The target is a bacterial DUF6980 domain-containing protein.

Target sequence: MTDFCCDQMAYDLNQICDMHPDRGDCPDALIARVNGGYGIMIHDGGSSVTTIAFCPWCGTKLPTADISD

Starting antibody Fv, with residues labelled VH or VL and numbered sequentially along each chain: VH: QVQLVQSGAEVKKPGASVKVSCKASGYTFTYYPMNWVRQAPRQGLEWMGMISPFKGKTRYAQKFKDRVTMTRDTSTSTVYMELSSLRSEDTAVYYCARLYAKIAKNGRDYWGQGTLVTVSS VL: DIVMTQTPLSLSVTPGQPASISCRSSESLLDFEGDNDLYWYLHKPGQPPQLLIYLASNRASGVPDRFSGSGSGTDFTLKISRVEAEDVGVYYCMQDKRDPFTFGGGTKVEIK

The two are predicted to dock like this:
Amino acid sequence: MTDFCCDQMAYDLNQICDMHPDRGDCPDALIARVNGGYGIMIHDGGSSVTTIAFCPWCGTKLPTADISD
Amino acid sequence: QVQLVQSGAEVKKPGASVKVSCKASGYTFTYYPMNWVRQAPRQGLEWMGMISPFKGKTRYAQKFKDRVTMTRDTSTSTVYMELSSLRSEDTAVYYCARLYAKIAKNGRDYWGQGTLVTVSS
Amino acid sequence: DIVMTQTPLSLSVTPGQPASISCRSSESLLDFEGDNDLYWYLHKPGQPPQLLIYLASNRASGVPDRFSGSGSGTDFTLKISRVEAEDVGVYYCMQDKRDPFTFGGGTKVEIK
Repeated sequence: MTDFCCDQMAYDLNQICDMHPDRGDCPDALIARVNGGYGIMIHDGGSSVTTIAFCPWCGTKLPTADISD
Repeated sequence: QVQLVQSGAEVKKPGASVKVSCKASGYTFTYYPMNWVRQAPRQGLEWMGMISPFKGKTRYAQKFKDRVTMTRDTSTSTVYMELSSLRSEDTAVYYCARLYAKIAKNGRDYWGQGTLVTVSS
Repeated sequence: DIVMTQTPLSLSVTPGQPASISCRSSESLLDFEGDNDLYWYLHKPGQPPQLLIYLASNRASGVPDRFSGSGSGTDFTLKISRVEAEDVGVYYCMQDKRDPFTFGGGTKVEIK
């Protein structure tokens, strides 16, 4: 059973940042888990994410958050 | 079943190097970082660093940065930890571990059996 | 580095009695996603460390419900409701919020 859709997604979600105390502050970390779904982090000094439906690397459809309209 | 199997015990003299292997099976090797943790006699657990096997990216604790090298061979699903310029205080059991992955939230981690490295003159 | 301070250093417990171990971190372990990046391990002689509690309060797979974790931010507690002979060992808290990952100094639990 695979836990991730591809190597690049697994790498991004599991990477540790050299220069920041929290993954959320790491400019090299791109993807966040949000409410059962996935988002691209907006590194604007806040905690904003843009929800995504597909993996940006392999194109696999991702689970969606339970807050859909 | 996930298994992490380490190479056998080693005895080294001060100033030498040691390279410990950790062969992973039962999961997609490239998906998860591998960590190295050691315990010296009568001491607590100490994290040494990690390697992300997909790209080979490493993170080393500052204490070990100048003496440790972590590598991997994706064709054999094996990680290696090499510690150089050994001192008597490096005598320890060295563990490889796939620590808990927060994104998976599955309540599991996996540890190798440990490798005793003894440094004595 | 985040310093993890455990108390007590050791416990001697009558079988069937409760035990409580404290862990304090020098910085908040609350991460970007709202989780406390705090883990409890049991290290028994001759075995690798065993994960007991992940993200401060969740029991790891296969861990008896007599083990519970609580706390947030900088103060965390592991409780064993009824200590059994198999619970003997050294307990460690660990954080993975920030590199380097760090362990507490350990709490040795013995049967009296």

All structures here are computed rather than measured, so every effect on binding is a prediction.

What does VH Tyr31Leu do in CDR-H1?

Result: The variant ranks worse than the starting design, which remains the template, meaning the best design so far. The tyrosine packs against target Thr2, Phe4, Cys6, Asp7 and Ala10 and hydrogen-bonds to the Phe4 backbone. Leucine cannot be placed reliably, but probably lacks the reach and polar tip this patch favors.

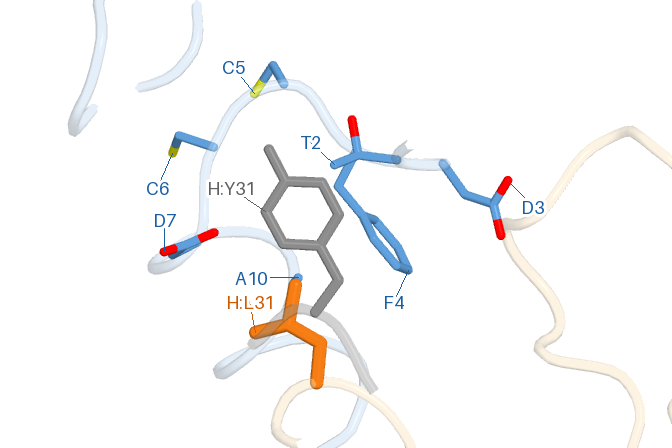
VH Tyr31Leu near target Phe4 and Asp7, with the old side chain gray, the new one orange and target residues blue. In every panel, a dashed line is a polar contact in that particular model; the discussion ignores those that don't recur across predictions.

How does VH Lys55Arg/VL Phe32Thr/VL Arg98Lys fare?

Result: Predicted affinity decreases. In the template, VH Lys55 touches target Tyr11, VL Arg98 touches Pro21, and VL Phe32 lies against Asp22, Gly24, Met41 and Ser47. Losing that ring is the most drastic chemical change, but the new pose is uncertain and no edit is isolated.

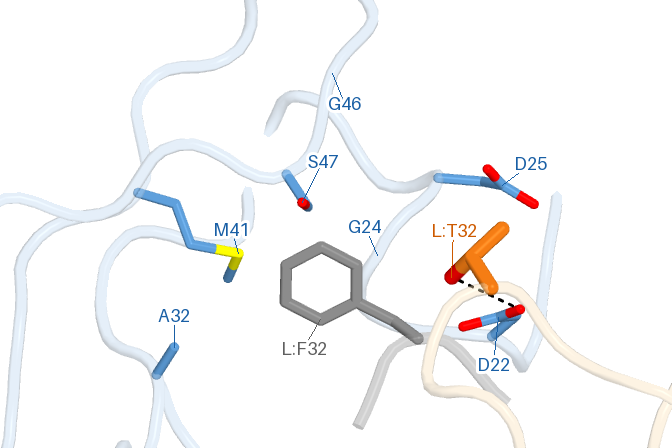
VL Phe32Thr beside target Asp22, Gly24 and Met41.

What follows from VH Ile103Thr/VL Phe32Lys/VL Glu33Tyr?

Result: This variant ranks worse. VH Ile103 rests on target Phe4, Leu13 and Arg33, while VL Glu33 only grazes Ala32 and Arg33. Making both VH Ile103 and VL Phe32 polar may weaken two hydrophobic contacts, though no dependable structure confirms it.

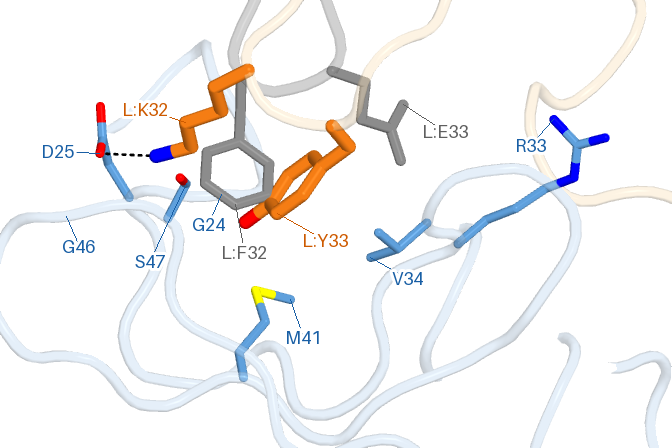
VL Phe32Lys/Glu33Tyr near target Gly24, Arg33 and Met41.

How does VH Tyr32Leu/Ser52Asp/Lys55Arg compare with the template?

Result: It ranks worse. VH Tyr32 hydrogen-bonds to target Asp3 and packs against Asp3 and Phe4, while VH Ser52 and Lys55 touch target Tyr11. The new contacts are unresolved, but leucine cannot make that bond, and aspartate may sit poorly against an aromatic ring.

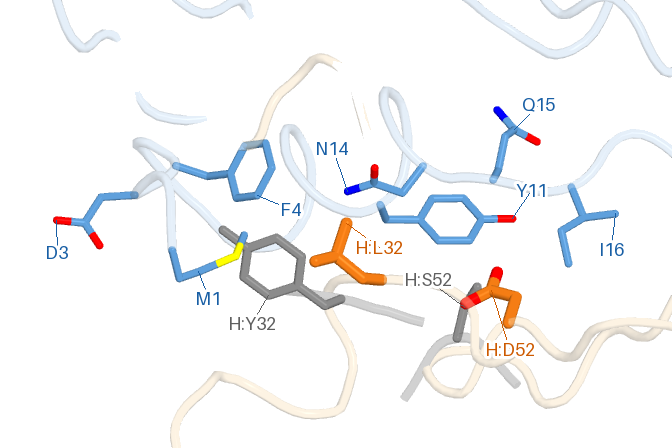
VH Tyr32Leu/Ser52Asp with target Asp3, Phe4 and Tyr11.

What is the effect of VH Phe54Asp in CDR-H2?

Result: Predicted affinity decreases. The phenylalanine lies across target Asp7, Gln8 and Tyr11. The aspartate's placement is uncertain, but repulsion from target Asp7 is a plausible cause.

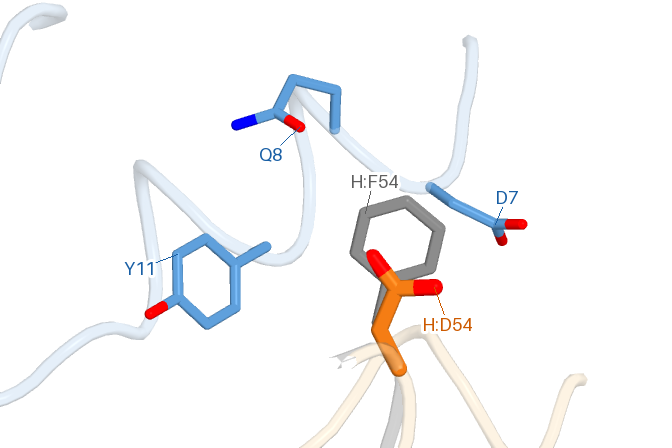
VH Phe54Asp, laid onto the template's pose, near target Asp7, Gln8 and Tyr11.

What happens with VH Tyr32Pro?

Result: The design ranks worse. Proline has no hydroxyl for target Asp3 and no aromatic ring for Phe4, and it may distort CDR-H1. Without a trustworthy pose, these explanations cannot be separated.

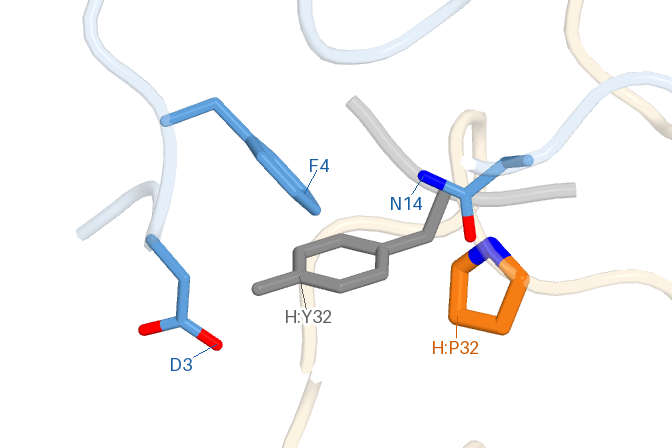
VH Tyr32Pro near target Asp3, Phe4 and Asn14.

Where does VH Phe54Thr rank?

Result: It ranks about level with the template, which is kept. Threonine's contacts are uncertain, yet the ring over target Asp7, Gln8 and Tyr11 appears dispensable. This points to charge as aspartate's likely problem.

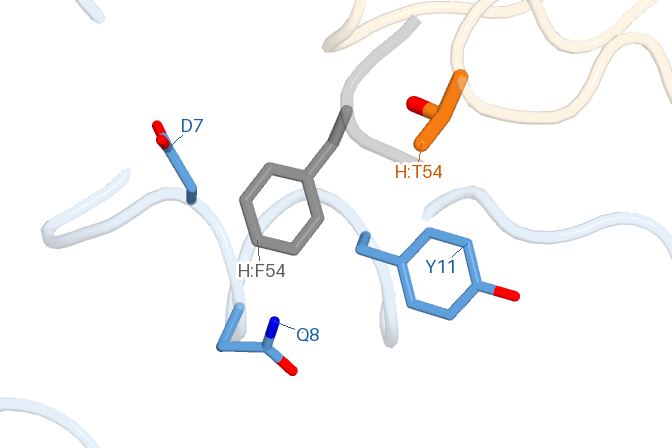
VH Phe54Thr beside target Asp7, Gln8 and Tyr11.

What does VH Thr30Val/Tyr32Ser/Arg59Leu do?

Result: Predicted affinity decreases. Each original side chain engages a target aspartate: VH Thr30 hydrogen-bonds to Asp7, VH Tyr32 to Asp3, and VH Arg59 forms a salt bridge with Asp18. Valine and leucine cannot replace those bonds and serine may be too short, but the pose is unreliable and no single edit can be blamed.

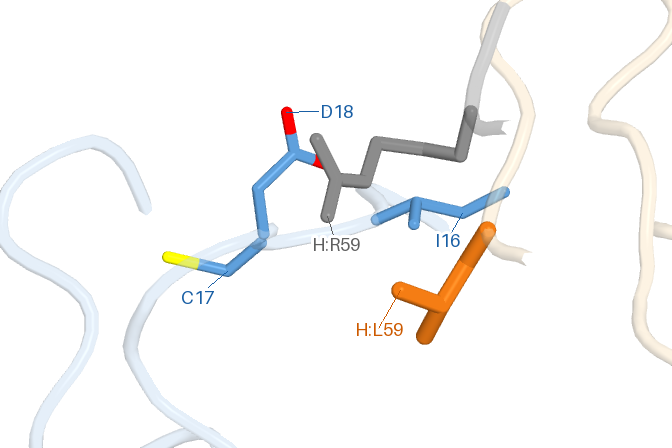
VH Arg59Leu near target Ile16, Cys17 and Asp18.

How does VL Lys97Val in CDR-L3 fare?

Result: The ranking is essentially unchanged, and the edit is not kept. The lysine only brushes target Pro21 and Asp22, so there may be little to lose. Where valine sits is unclear.

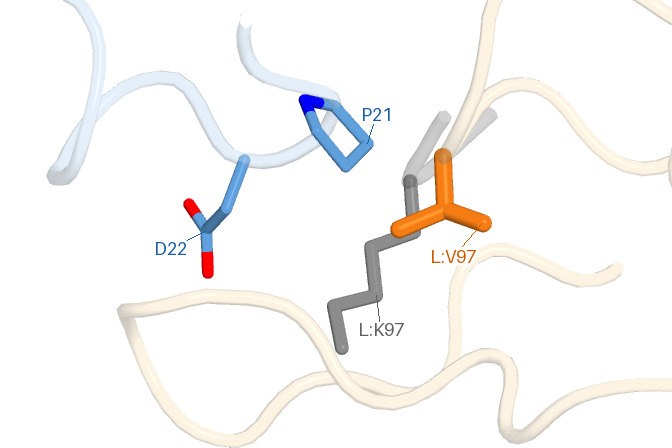
VL Lys97Val near target Pro21 and Asp22.

What comes of VH Phe54Gln?

Result: Predicted affinity holds about steady, and the template stands. Glutamine keeps the packing on target Tyr11 but gives up Asp7 and Gln8. Nearby, VH Tyr31 replaces VH Thr30 as the hydrogen-bond partner of target Asp7, and VH Lys57 gains a salt bridge to Asp18. As with threonine, an uncharged replacement seems tolerable.

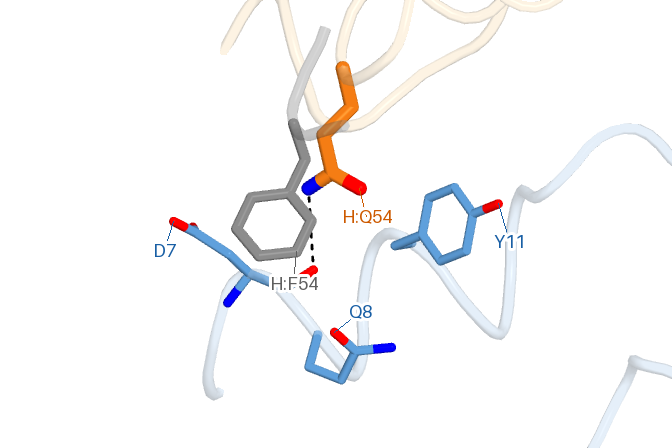
VH Phe54Gln with target Asp7, Gln8 and Tyr11.

What is the effect of VH Ile103Tyr in CDR-H3?

Result: The variant ranks better and becomes the template. Tyrosine meets the same target residues as isoleucine, Phe4, Leu13 and Arg33, and neighboring VH Ala104 now touches Asp3. The broader ring probably covers this patch more fully, suiting both its hydrophobic side chains and the flat end of the arginine.

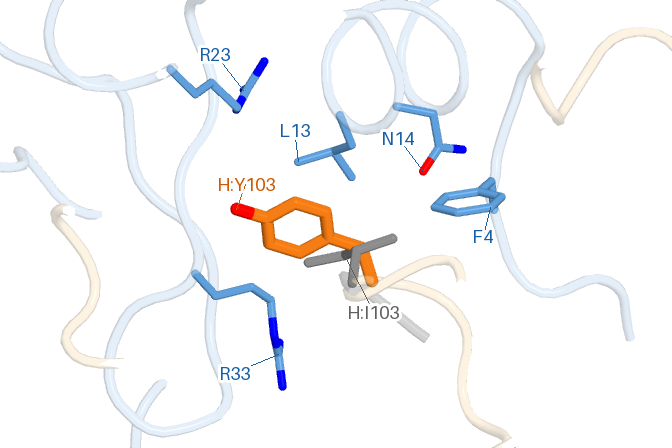
VH Ile103Tyr among target Phe4, Leu13 and Arg33.

Where does VL Asp99Val rank?

Result: It comes out about even and is not carried forward. Valine packs against target Ile16, which aspartate scarcely reaches, and a hydrogen bond from VH Arg59 shifts from the target's Asp18 backbone to that of Ile16. The added hydrophobic contact brings no clear predicted gain.

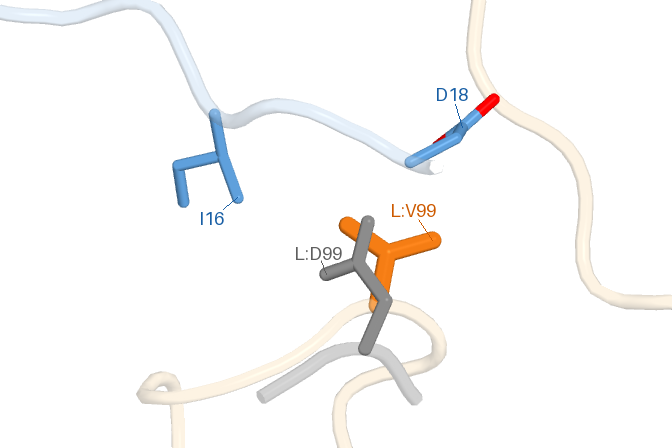
VL Asp99Val near target Ile16 and Asp18.

What happens with VH Ala101Asp in CDR-H3?

Result: Predicted affinity increases, and the edit joins the template. Alanine hardly touches target Asn14, whereas aspartate hydrogen-bonds to it. Pairing a carboxylate with that amide is the likely benefit, although the light chain also shifts: VL Glu33 gains packing on target Arg33 and VL Asp99 on Pro21, while VL Phe32 loses it on Asp22.

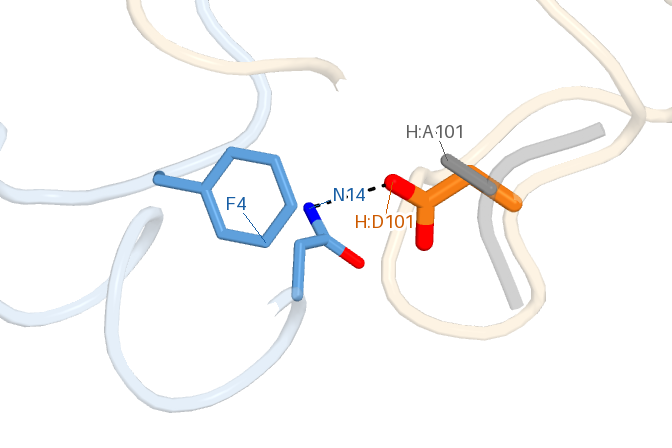
VH Ala101Asp beside target Phe4 and Asn14.

How does VH Ile51Trp/VH Arg59Gln/VL Asp99Glu compare?

Result: The ranking barely moves, so the template stays. Tryptophan finds no lasting target contact where isoleucine had little. Glutamine keeps the arginine's packing on target Ile16 but loses its backbone hydrogen bonds to Cys17 and Asp18, and glutamate loses the aspartate's contacts with Pro21. The contacts do not explain why these losses cost so little.

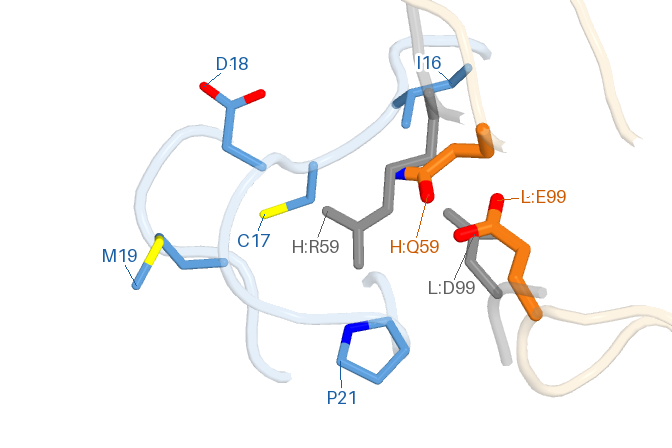
VH Arg59Gln/VL Asp99Glu near target Ile16, Cys17, Asp18 and Pro21.

What does VH Tyr31Arg do?

Result: Predicted affinity is about the same, and tyrosine is retained. Arginine preserves the packing on target Phe4, Cys6, Asp7 and Ala10, hydrogen-bonds to the Phe4 backbone and forms a salt bridge with Asp7, while contacts with Thr2 and Asn14 lapse. Unlike leucine, it is long and ends in hydrogen-bond donors, which may be why it can stand in.

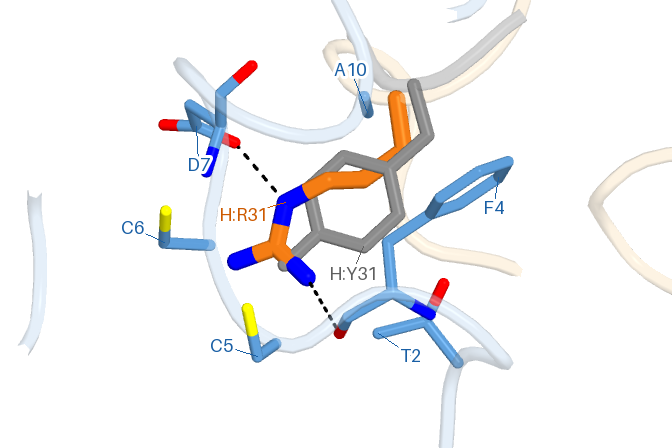
VH Tyr31Arg with target Phe4, Cys6, Asp7 and Ala10.

What follows from VH Lys105Pro/VL Arg98Lys/VL Asp99Thr?

Result: This combination ranks better, and all three edits enter the template. VL Lys98 keeps the arginine's contact with target Pro21 and adds Asp22. VL Thr99 retains a backbone hydrogen bond to Pro21 but no longer packs there. VH Pro105 replaces a marginal contact with none that persists, though it may stiffen CDR-H3, where VH Ala104 now touches target Phe4. The credit cannot be assigned to any one edit.

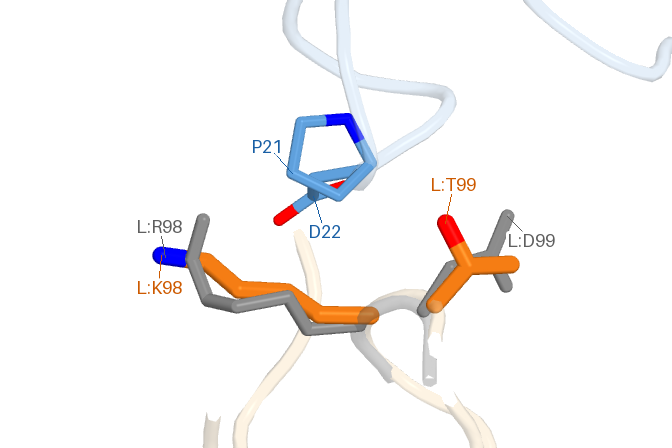
VL Arg98Lys/Asp99Thr beside target Pro21 and Asp22.

How does VL Lys98Glu fare?

Result: It ranks about the same, and lysine stays. Glutamate packs on target Pro21 and Asp22 as lysine does, despite bringing a like charge close to Asp22. Charge therefore seems to matter little at this position.

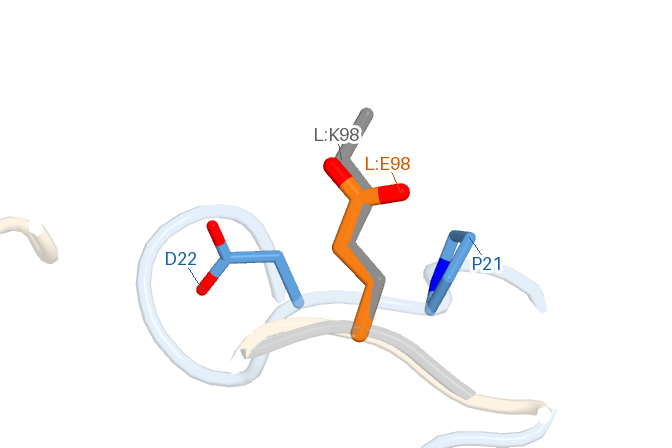
VL Lys98Glu near target Pro21 and Asp22.

What comes of VH Ser52Leu in CDR-H2?

Result: Predicted affinity increases, and the edit is kept. Serine touches target Tyr11 and Ile16, whereas leucine spans Tyr11, Asn14 and Gln15. VH Lys57 also rearranges, trading its Ile16 packing and Asp18 salt bridge for packing on Tyr11 and a hydrogen bond to Gln15. The larger nonpolar side chain probably fills space beside the target's ring.

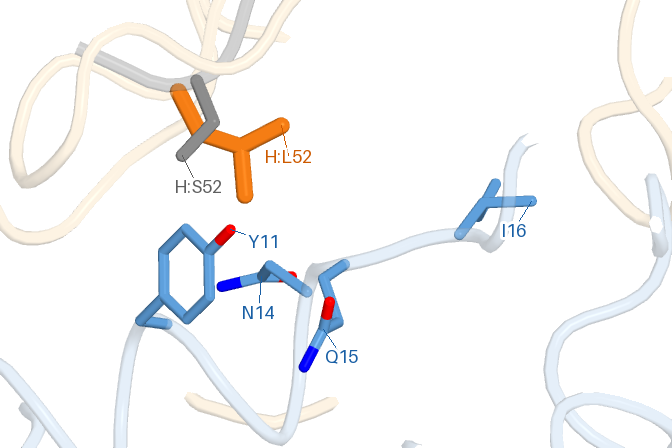
VH Ser52Leu among target Tyr11, Asn14, Gln15 and Ile16.

The best design overall carries VH Ser52Leu/Ala101Asp/Ile103Tyr/Lys105Pro and VL Arg98Lys/Asp99Thr. It ranks far better than the start, and its interface is predicted with confidence.

Final sequence: VH: QVQLVQSGAEVKKPGASVKVSCKASGYTFTYYPMNWVRQAPRQGLEWMGMILPFKGKTRYAQKFKDRVTMTRDTSTSTVYMELSSLRSEDTAVYYCARLYDKYAPNGRDYWGQGTLVTVSS VL: DIVMTQTPLSLSVTPGQPASISCRSSESLLDFEGDNDLYWYLHKPGQPPQLLIYLASNRASGVPDRFSGSGSGTDFTLKISRVEAEDVGVYYCMQDKKTPFTFGGGTKVEIK

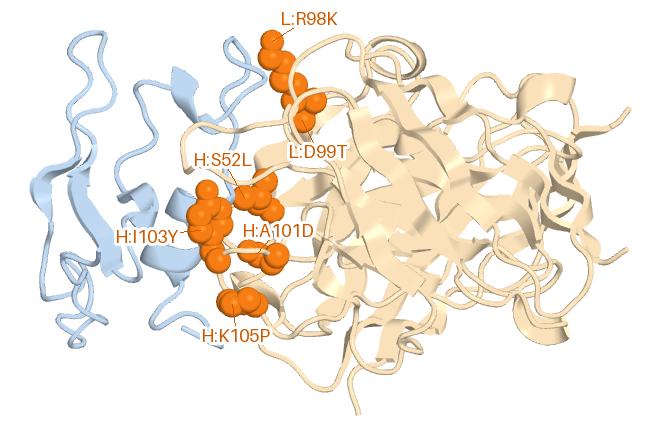
The final complex, with the target pale blue, the binder pale orange and side chains that differ from the start as orange spheres.

For this target, the predictions favor an aromatic ring at VH 103 against target Phe4, Leu13 and Arg33, a hydrogen-bond acceptor at VH 101 for Asn14, and a nonpolar side chain such as leucine at VH 52 beside Tyr11. They also favor tyrosine at VH 32 for Asp3 and Phe4, and a long residue with a donor tip at VH 31. Keeping VL Phe32 against target Met41 and adopting VH Pro105 with VL Lys98 and Thr99 are supported only by combined edits.

The predictions disfavor leucine at VH 31, proline at VH 32 and aspartate at VH 54 near target Asp7, and they caution against removing several partners of the target's aspartates at once. They leave room for uncharged polar residues at VH 54 and for either charge at VL 98.